The binder covered a surface of a YjbQ family protein from Thermoprotei that comprised two helices, the adjacent strands and a connecting loop, with charged residues interspersed among aromatic and aliphatic ones. The starting design, a 92-residue minibinder, lay across it with its second and third helices. All complexes described here were modelled, and all binding outcomes were predicted from them rather than measured.

Target sequence: MPNVLEIPMKGEYDVYDITHEISKYAKENNVQNGIIIVYSKDPLVRFITIEYDADLLLDFKKLLSEIAGDNRFLKASILSPSITIPVINGRLELGSFQQIVVLDLNEREGTRKICFLAVEY

Starting binder sequence: VSSESLSGMSRRELERRLAEAEREYSRASSAIRQIIQAMLREDRRSSGSGSSEDRRRAAERRREFRAALRRYKQIRYAADELILELMQLLQN

Each round mutated the incumbent, the best design so far, and was compared with it. Mutated residues always belong to the binder, and their contact partners to the target.

In round 1, Glu22Lys, Ile32Ser and Arg66Leu decreased predicted affinity. Glu22 on the second helix lost its salt bridge to the target's Lys24, as did Arg66 on the third helix to Asp55, while the small, polar Ser32 only grazed Tyr52. New contacts elsewhere apparently did not compensate.

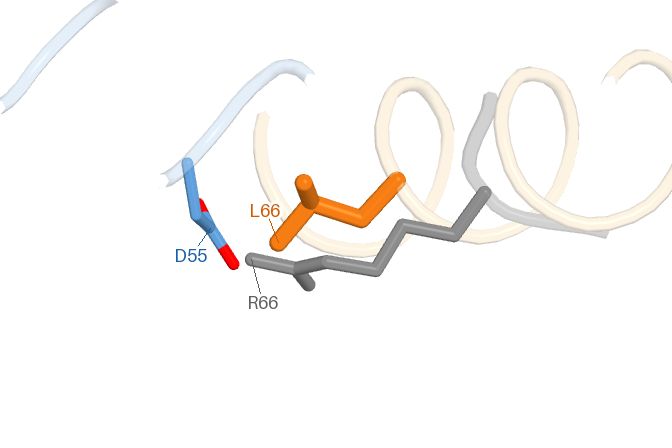
Arg66Leu beside the target's Asp55, with the old side chain gray, the new one orange and target residues blue. In every panel, a dashed line is a polar contact in that particular model; some don't hold up in repeat predictions, and the text doesn't count them.

Round 2 combined Ile32Ser, Arg66Asn and Lys73Phe, and the predicted effect was strongly negative. No reliable binding geometry emerged. Besides altering the partners of Tyr52 and Asp55, the mutations removed the Lys73 amine, which had donated a hydrogen bond to the Tyr52 backbone.

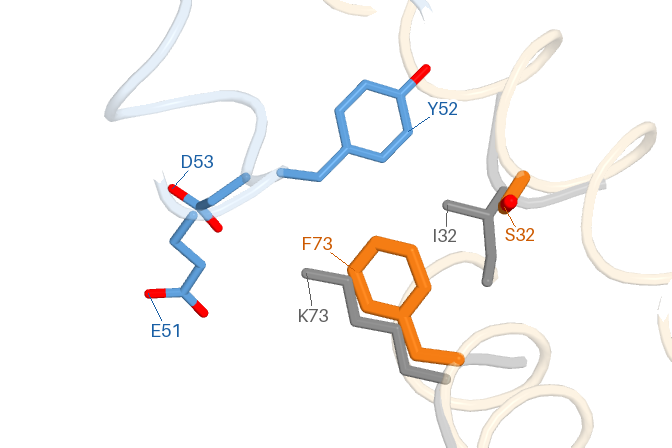
Lys73Phe and Ile32Ser overlaid on the earlier pose, near the target's Glu51, Tyr52 and Asp53.

With Tyr25Gln, Leu40Phe and Ile83Asn, round 3 came out far behind in the prediction. Tyr25 had rested against the target's His20, Ile83 at its edge and Leu40 against Leu58. The variant could not be placed with confidence, leaving the cause unresolved.

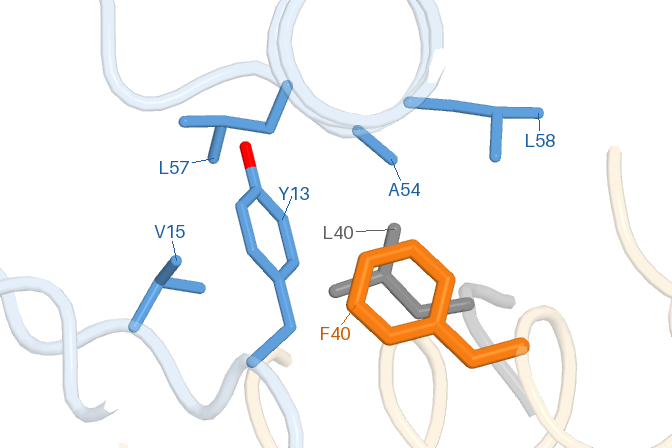
Leu40Phe overlaid on the earlier pose, near the target's Tyr13, Val15 and Leu58.

Tyr25Thr, Arg66Lys and Ile83Thr left predicted affinity essentially unchanged in round 4 and were not retained. Thr25 still lay against His20, Lys66 preserved the salt bridge to Asp55, and Thr83 brushed Lys27 instead of His20. Conserving the main interactions probably explained this tolerance.

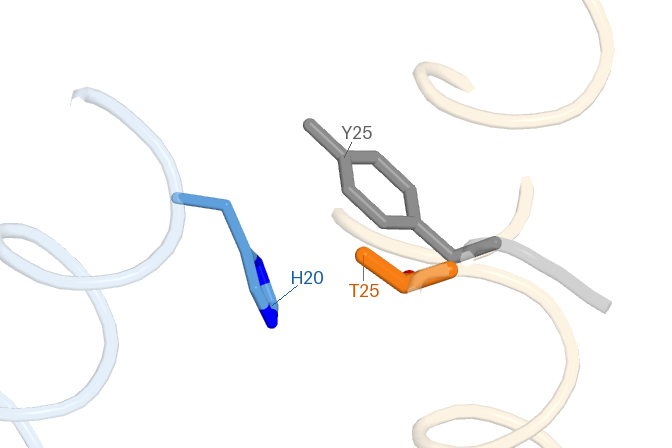
Tyr25Thr beside the target's His20.

Round 5, carrying Arg41Asp, Arg66Tyr and Lys73His, underperformed severely in silico, and its placement was uncertain. Asp41 might have relieved repulsion from the target's Lys10, but any benefit was perhaps outweighed by replacing the cations facing Asp55 and the Tyr52 backbone.

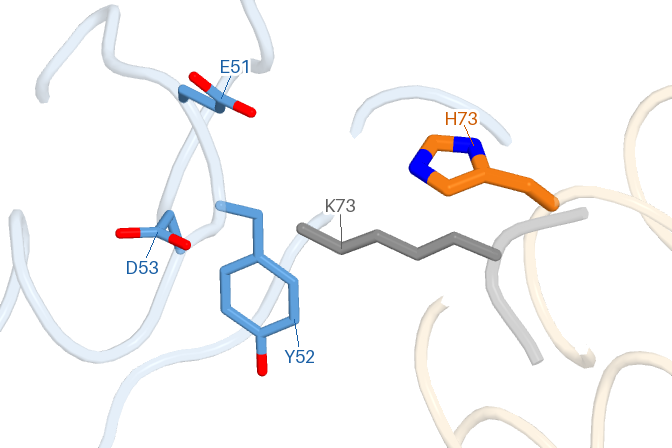
Lys73His overlaid on the earlier pose, near the target's Glu51, Tyr52 and Asp53.

Predicted affinity fell sharply in round 6 with Tyr25Leu, Leu69Trp and Asp80Ser. Tyr25 and, marginally, Asp80 had contacted His20, while Leu69 had skimmed Ala54. The bulky tryptophan may have crowded the interface, though no dependable model was available to show it.

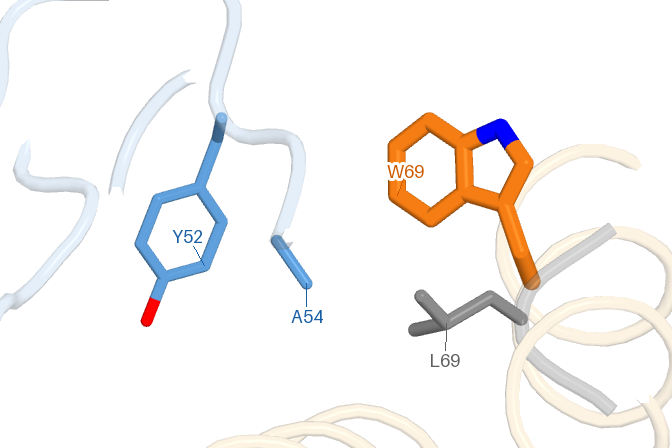
Leu69Trp overlaid on the earlier pose, near the target's Tyr52 and Ala54.

Round 7 introduced Glu22Ser, Gln37Phe and Lys73Ile, with a large negative predicted effect. The complex was poorly defined. None of the replacements was likely to reproduce the original polar links to Lys24, Asp14 and the Tyr52 backbone, respectively.

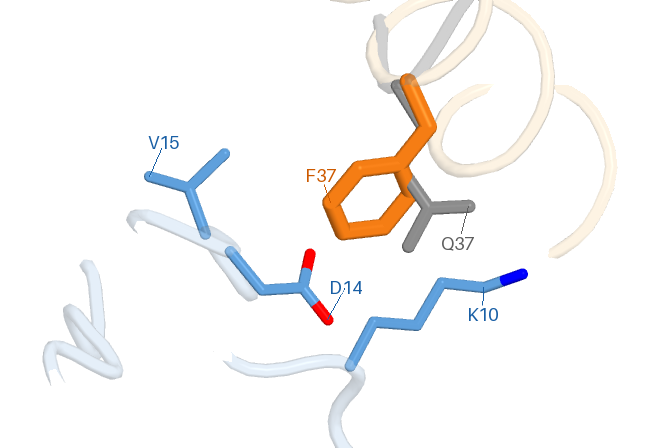
Gln37Phe overlaid on the earlier pose, near the target's Lys10, Asp14 and Val15.

Ile32Val, Arg33His and Gln37Gly put round 8 far behind in the prediction, without a credible pose. Ile32 had contacted Tyr52, and Gln37 had hydrogen-bonded to Asp14. Arg33 had paired with Asp14, bonded to the Pro8 backbone and lain against Tyr16, a span that the shorter, mostly neutral histidine probably could not cover.

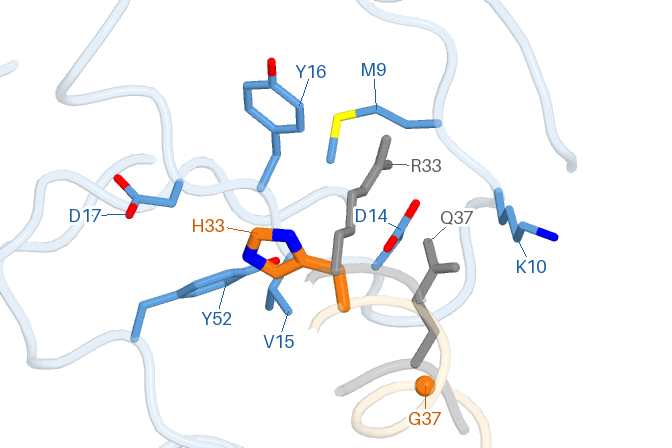
Arg33His and Gln37Gly overlaid on the earlier pose, near the target's Lys10, Asp14 and Tyr16.

In round 9, Arg62Tyr, Gln74Arg and Asp80Ser increased predicted affinity greatly, and the variant became the incumbent. On the third helix, Tyr62 formed a hydrogen bond to Asp55 where arginine had made no stable contact. Ser80 nestled against His20 and hydrogen-bonded to it, whereas aspartate had merely grazed it. Position 74 remained unengaged, while the binder's Tyr25 gained hydrogen bonds to Tyr16 and Glu21. The new hydroxyls plausibly contributed, although Asp80Ser had not sufficed in round 6.

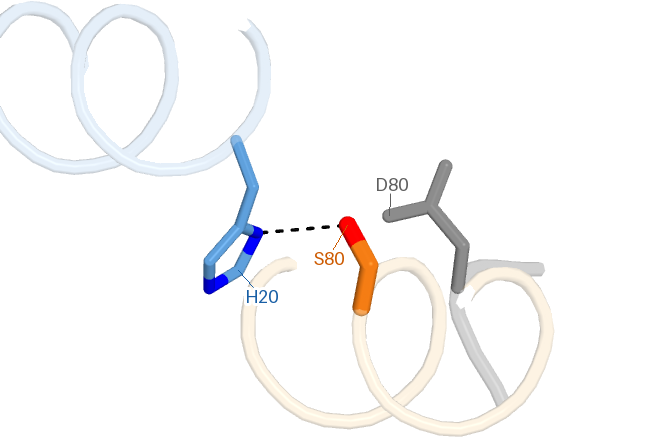
Asp80Ser beside the target's His20.

Round 10 tested Glu22Met, Tyr62Trp and Lys73Ile, which underperformed heavily in silico and yielded no trustworthy complex. The mutations removed the charge facing Lys24, the hydroxyl bonded to Asp55 and the amine bonded to the Tyr52 backbone, any of which might have mattered.

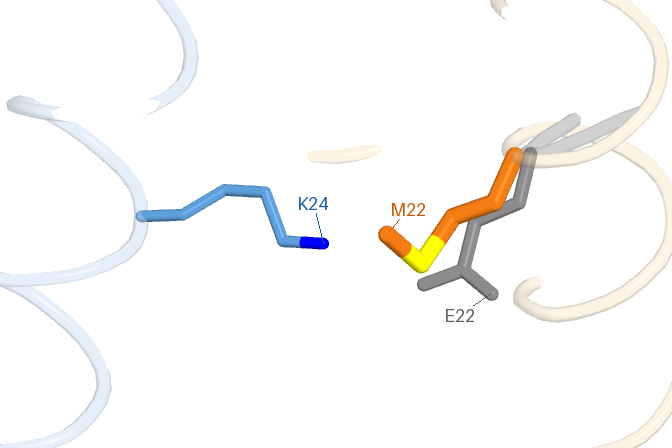
Glu22Met overlaid on the earlier pose, near the target's Lys24.

Glu22Leu, Ile32Tyr and Met39Gln markedly decreased predicted affinity in round 11. Tyr32 extended beyond Tyr52 to Asp53 and the Ala54 backbone, but Leu22 lost the Lys24 salt bridge and Gln39 gave up methionine's contact with Ala54. The binder shifted, and its Tyr25 exchanged bonds to Tyr16 and Glu21 for one to Asp17. The larger ring may have gained local contacts at the expense of overall fit.

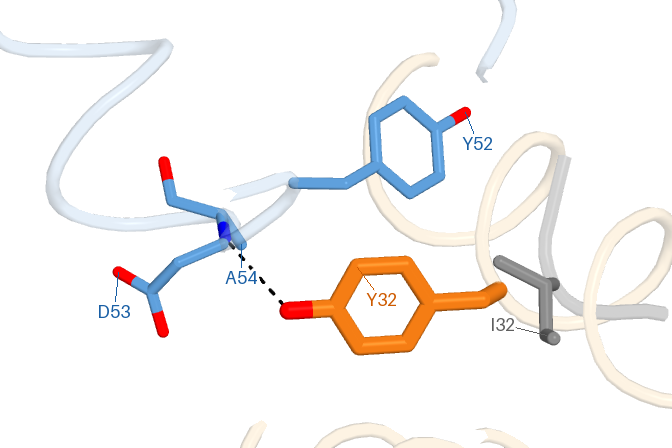
Ile32Tyr beside the target's Tyr52, Asp53 and Ala54.

For Tyr25Ser, Lys73Phe and Arg76Asn in round 12, the predicted effect was strongly negative, and the binder's position was indeterminate. Alongside the changes at Tyr25 and Lys73, asparagine removed the charge with which Arg76, on the third helix, had paired with Asp17.

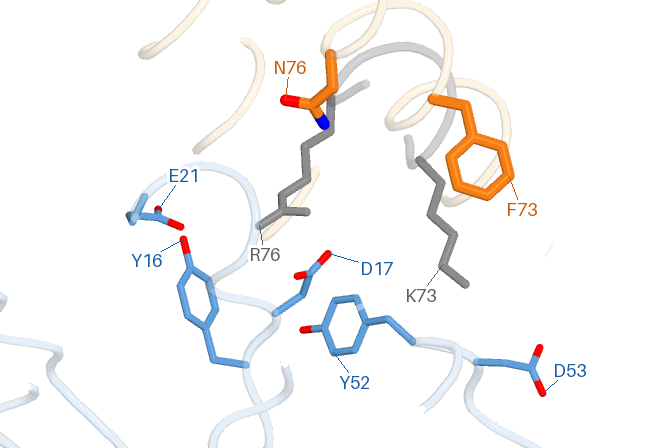
Lys73Phe and Arg76Asn overlaid on the earlier pose, near the target's Asp17 and Tyr52.

Round 13, comprising Ile32Val, Leu40Phe and Ala78Gly, came out ahead in the prediction and supplied the new incumbent. Val32 maintained the contact with Tyr52, and position 78 had no stable partner before or after. Phe40 kept Tyr13 and Leu58 but exchanged Leu57 for Val15, while the binder's Tyr62 settled against Asp55 and Leu58. Better filling of this hydrophobic patch was a plausible explanation. Val32 and Phe40 had each appeared in an unsuccessful variant, so neither was inherently unfavorable.

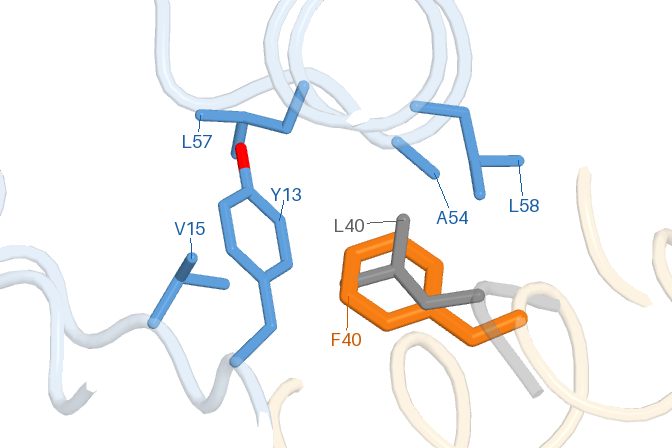
Leu40Phe among the target's Tyr13, Val15, Leu57 and Leu58.

Predicted affinity dropped steeply with Glu22Arg, Gln37Glu and Arg76Glu in round 14. No convincing arrangement was found, but on the incumbent's geometry each replacement would have faced a like charge, at Lys24, Asp14 and Asp17 respectively, suggesting electrostatic repulsion.

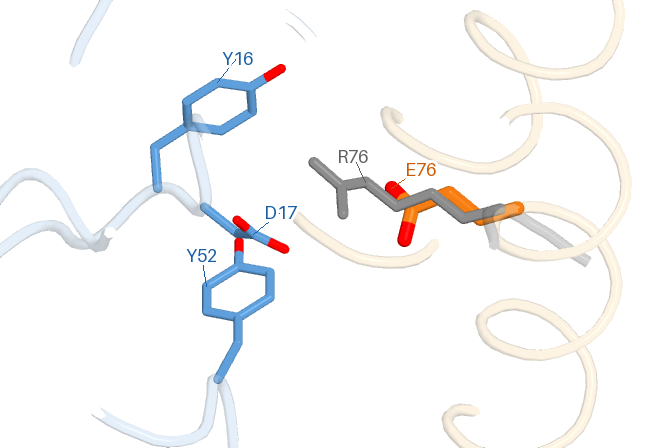
Arg76Glu overlaid on the earlier pose, near the target's Tyr16, Asp17 and Tyr52.

In round 15, Asp43Gly, Arg66Ser and Gln88Asp had a roughly neutral predicted effect, and the incumbent stood. Gly43 lost the salt bridge to the target's Lys62 and most of the contact with Leu58, and Ser66 no longer engaged Asp55. Asp88 converted a hydrogen bond with Lys27 into a salt bridge. Either that gain offset the losses, or the lost pairs contributed little.

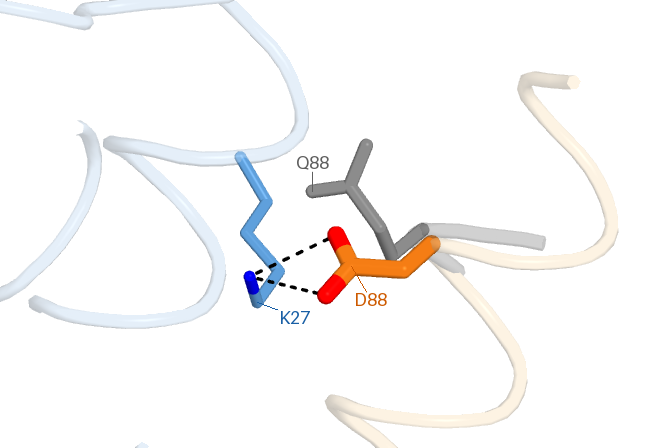
Gln88Asp beside the target's Lys27.

Asp43Gln, Lys73Glu and Gln88Asp performed on a par with the incumbent in silico in round 16 and were set aside. Gln43 retained Leu58 but not the target's Lys62, and Asp88 again paired with Lys27. Glu73 lost the bond to the Tyr52 backbone, and the binder's Tyr25 and Arg76 also lost hydrogen bonds. The contacts did not readily explain this tolerance, but Lys73 was evidently replaceable here.

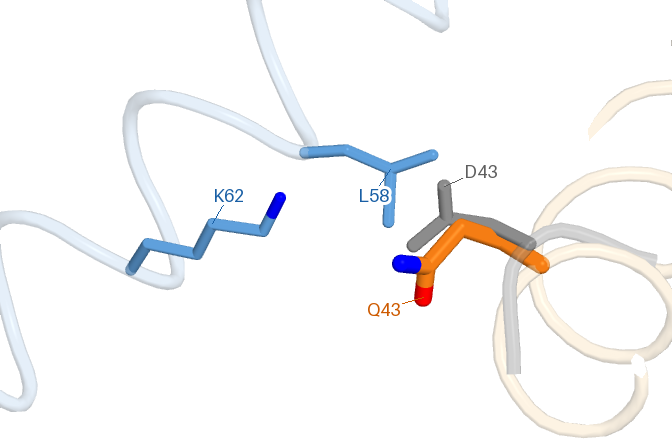
Asp43Gln beside the target's Leu58 and Lys62.

Round 17 brought together Gln37Arg, Ser80Ala and Met87Ile and finished far behind in the prediction, with no well-supported pose. Ala80 lacked the hydroxyl that had bonded to His20, and branched Ile87 replaced a flexible methionine lying against Lys24 and Glu28. Arg37 could in principle have paired with Asp14, but may have been too long or too near Lys10.

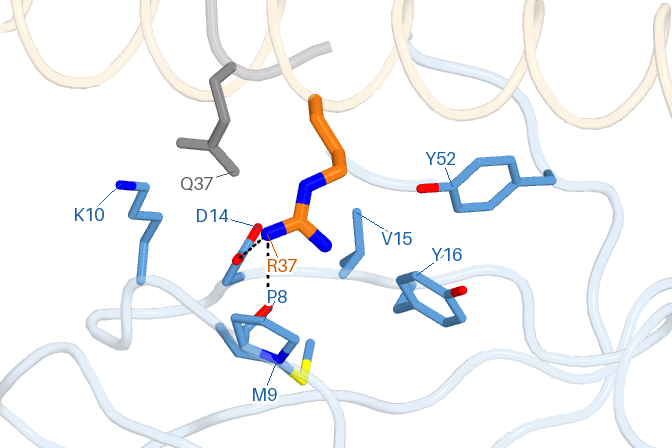
Gln37Arg near the target's Lys10, Asp14 and Tyr16.

Tyr25Thr, Lys73His and Arg76Asn greatly reduced predicted affinity in round 18, leaving the binding mode unresolved. Thr25 had been tolerated on the starting design, and Lys73 had been replaced in round 16. Suspicion therefore fell on the loss of Arg76's pairing with Asp17, although histidine at 73 or the absence of Tyr25's newer bonds could also have contributed.

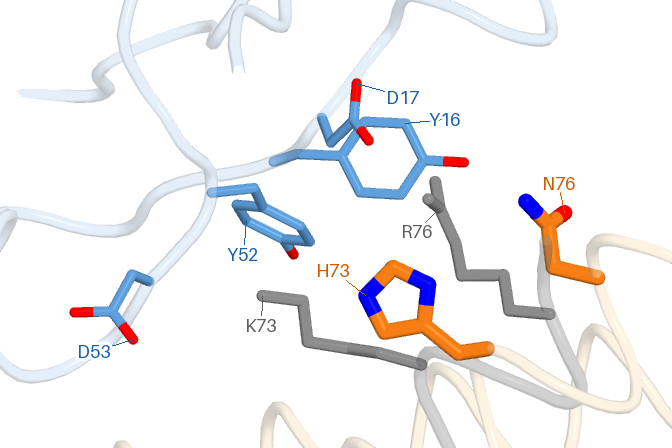
Arg76Asn and Lys73His overlaid on the earlier pose, near the target's Asp17 and Tyr52.

In round 19, Ser29Met, Lys73Val and Leu84Glu underperformed by a wide margin in silico and could not be positioned reliably. Ser29 had only brushed Tyr16, and Lys73 had bonded to the Tyr52 backbone. Leu84 had sat among the target's His20, Ser23, Lys24 and Lys27, where burying a carboxylate may have been costly despite the nearby lysines.

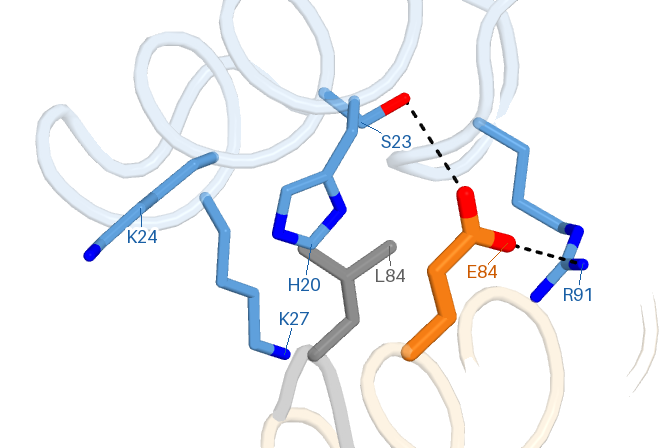
Leu84Glu overlaid on the earlier pose, near the target's His20, Ser23, Lys24 and Lys27.

The best design was that of round 13, carrying Ile32Val, Leu40Phe, Arg62Tyr, Gln74Arg, Ala78Gly and Asp80Ser. Its interface was modelled with confidence, and its predicted affinity far exceeded that of the starting design.

Final binder sequence: VSSESLSGMSRRELERRLAEAEREYSRASSAVRQIIQAMFREDRRSSGSGSSEDRRRAAERYREFRAALRRYKRIRYGASELILELMQLLQN

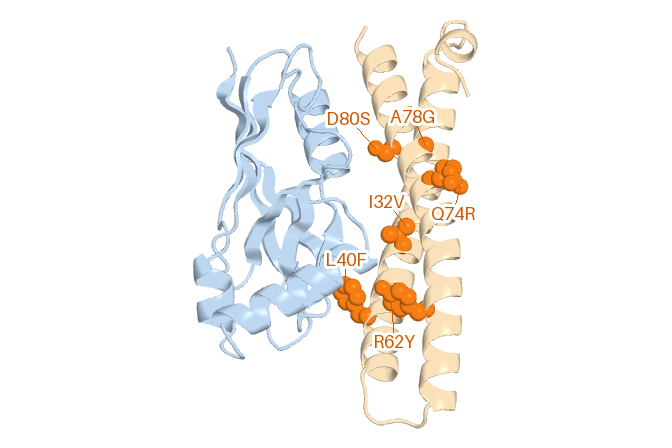
The final complex, with the target pale blue, the binder pale orange and side chains differing from the start as orange spheres.

Although no mutation was tested alone, the predictions favored a binder that combined close nonpolar packing with matched polar groups. On the second helix, this meant a compact aliphatic residue at 32 against the target's Tyr52, phenylalanine at 40 against Tyr13, Val15 and Leu58, and tyrosine at 25 beside His20. On the third, it meant tyrosine at 62 facing Asp55, serine at 80 facing His20 and leucine at 84 along the target helix. The favored polar framework set the binder's Glu22 against Lys24, Arg33 and Gln37 against Asp14, and Arg76 against Asp17, whereas positions 43, 66 and 88 allowed some variation. The predictions argued against like charges at these pairings, serine or tyrosine at 32, and hydrophobic or aromatic residues at 73, beside the Tyr52 backbone.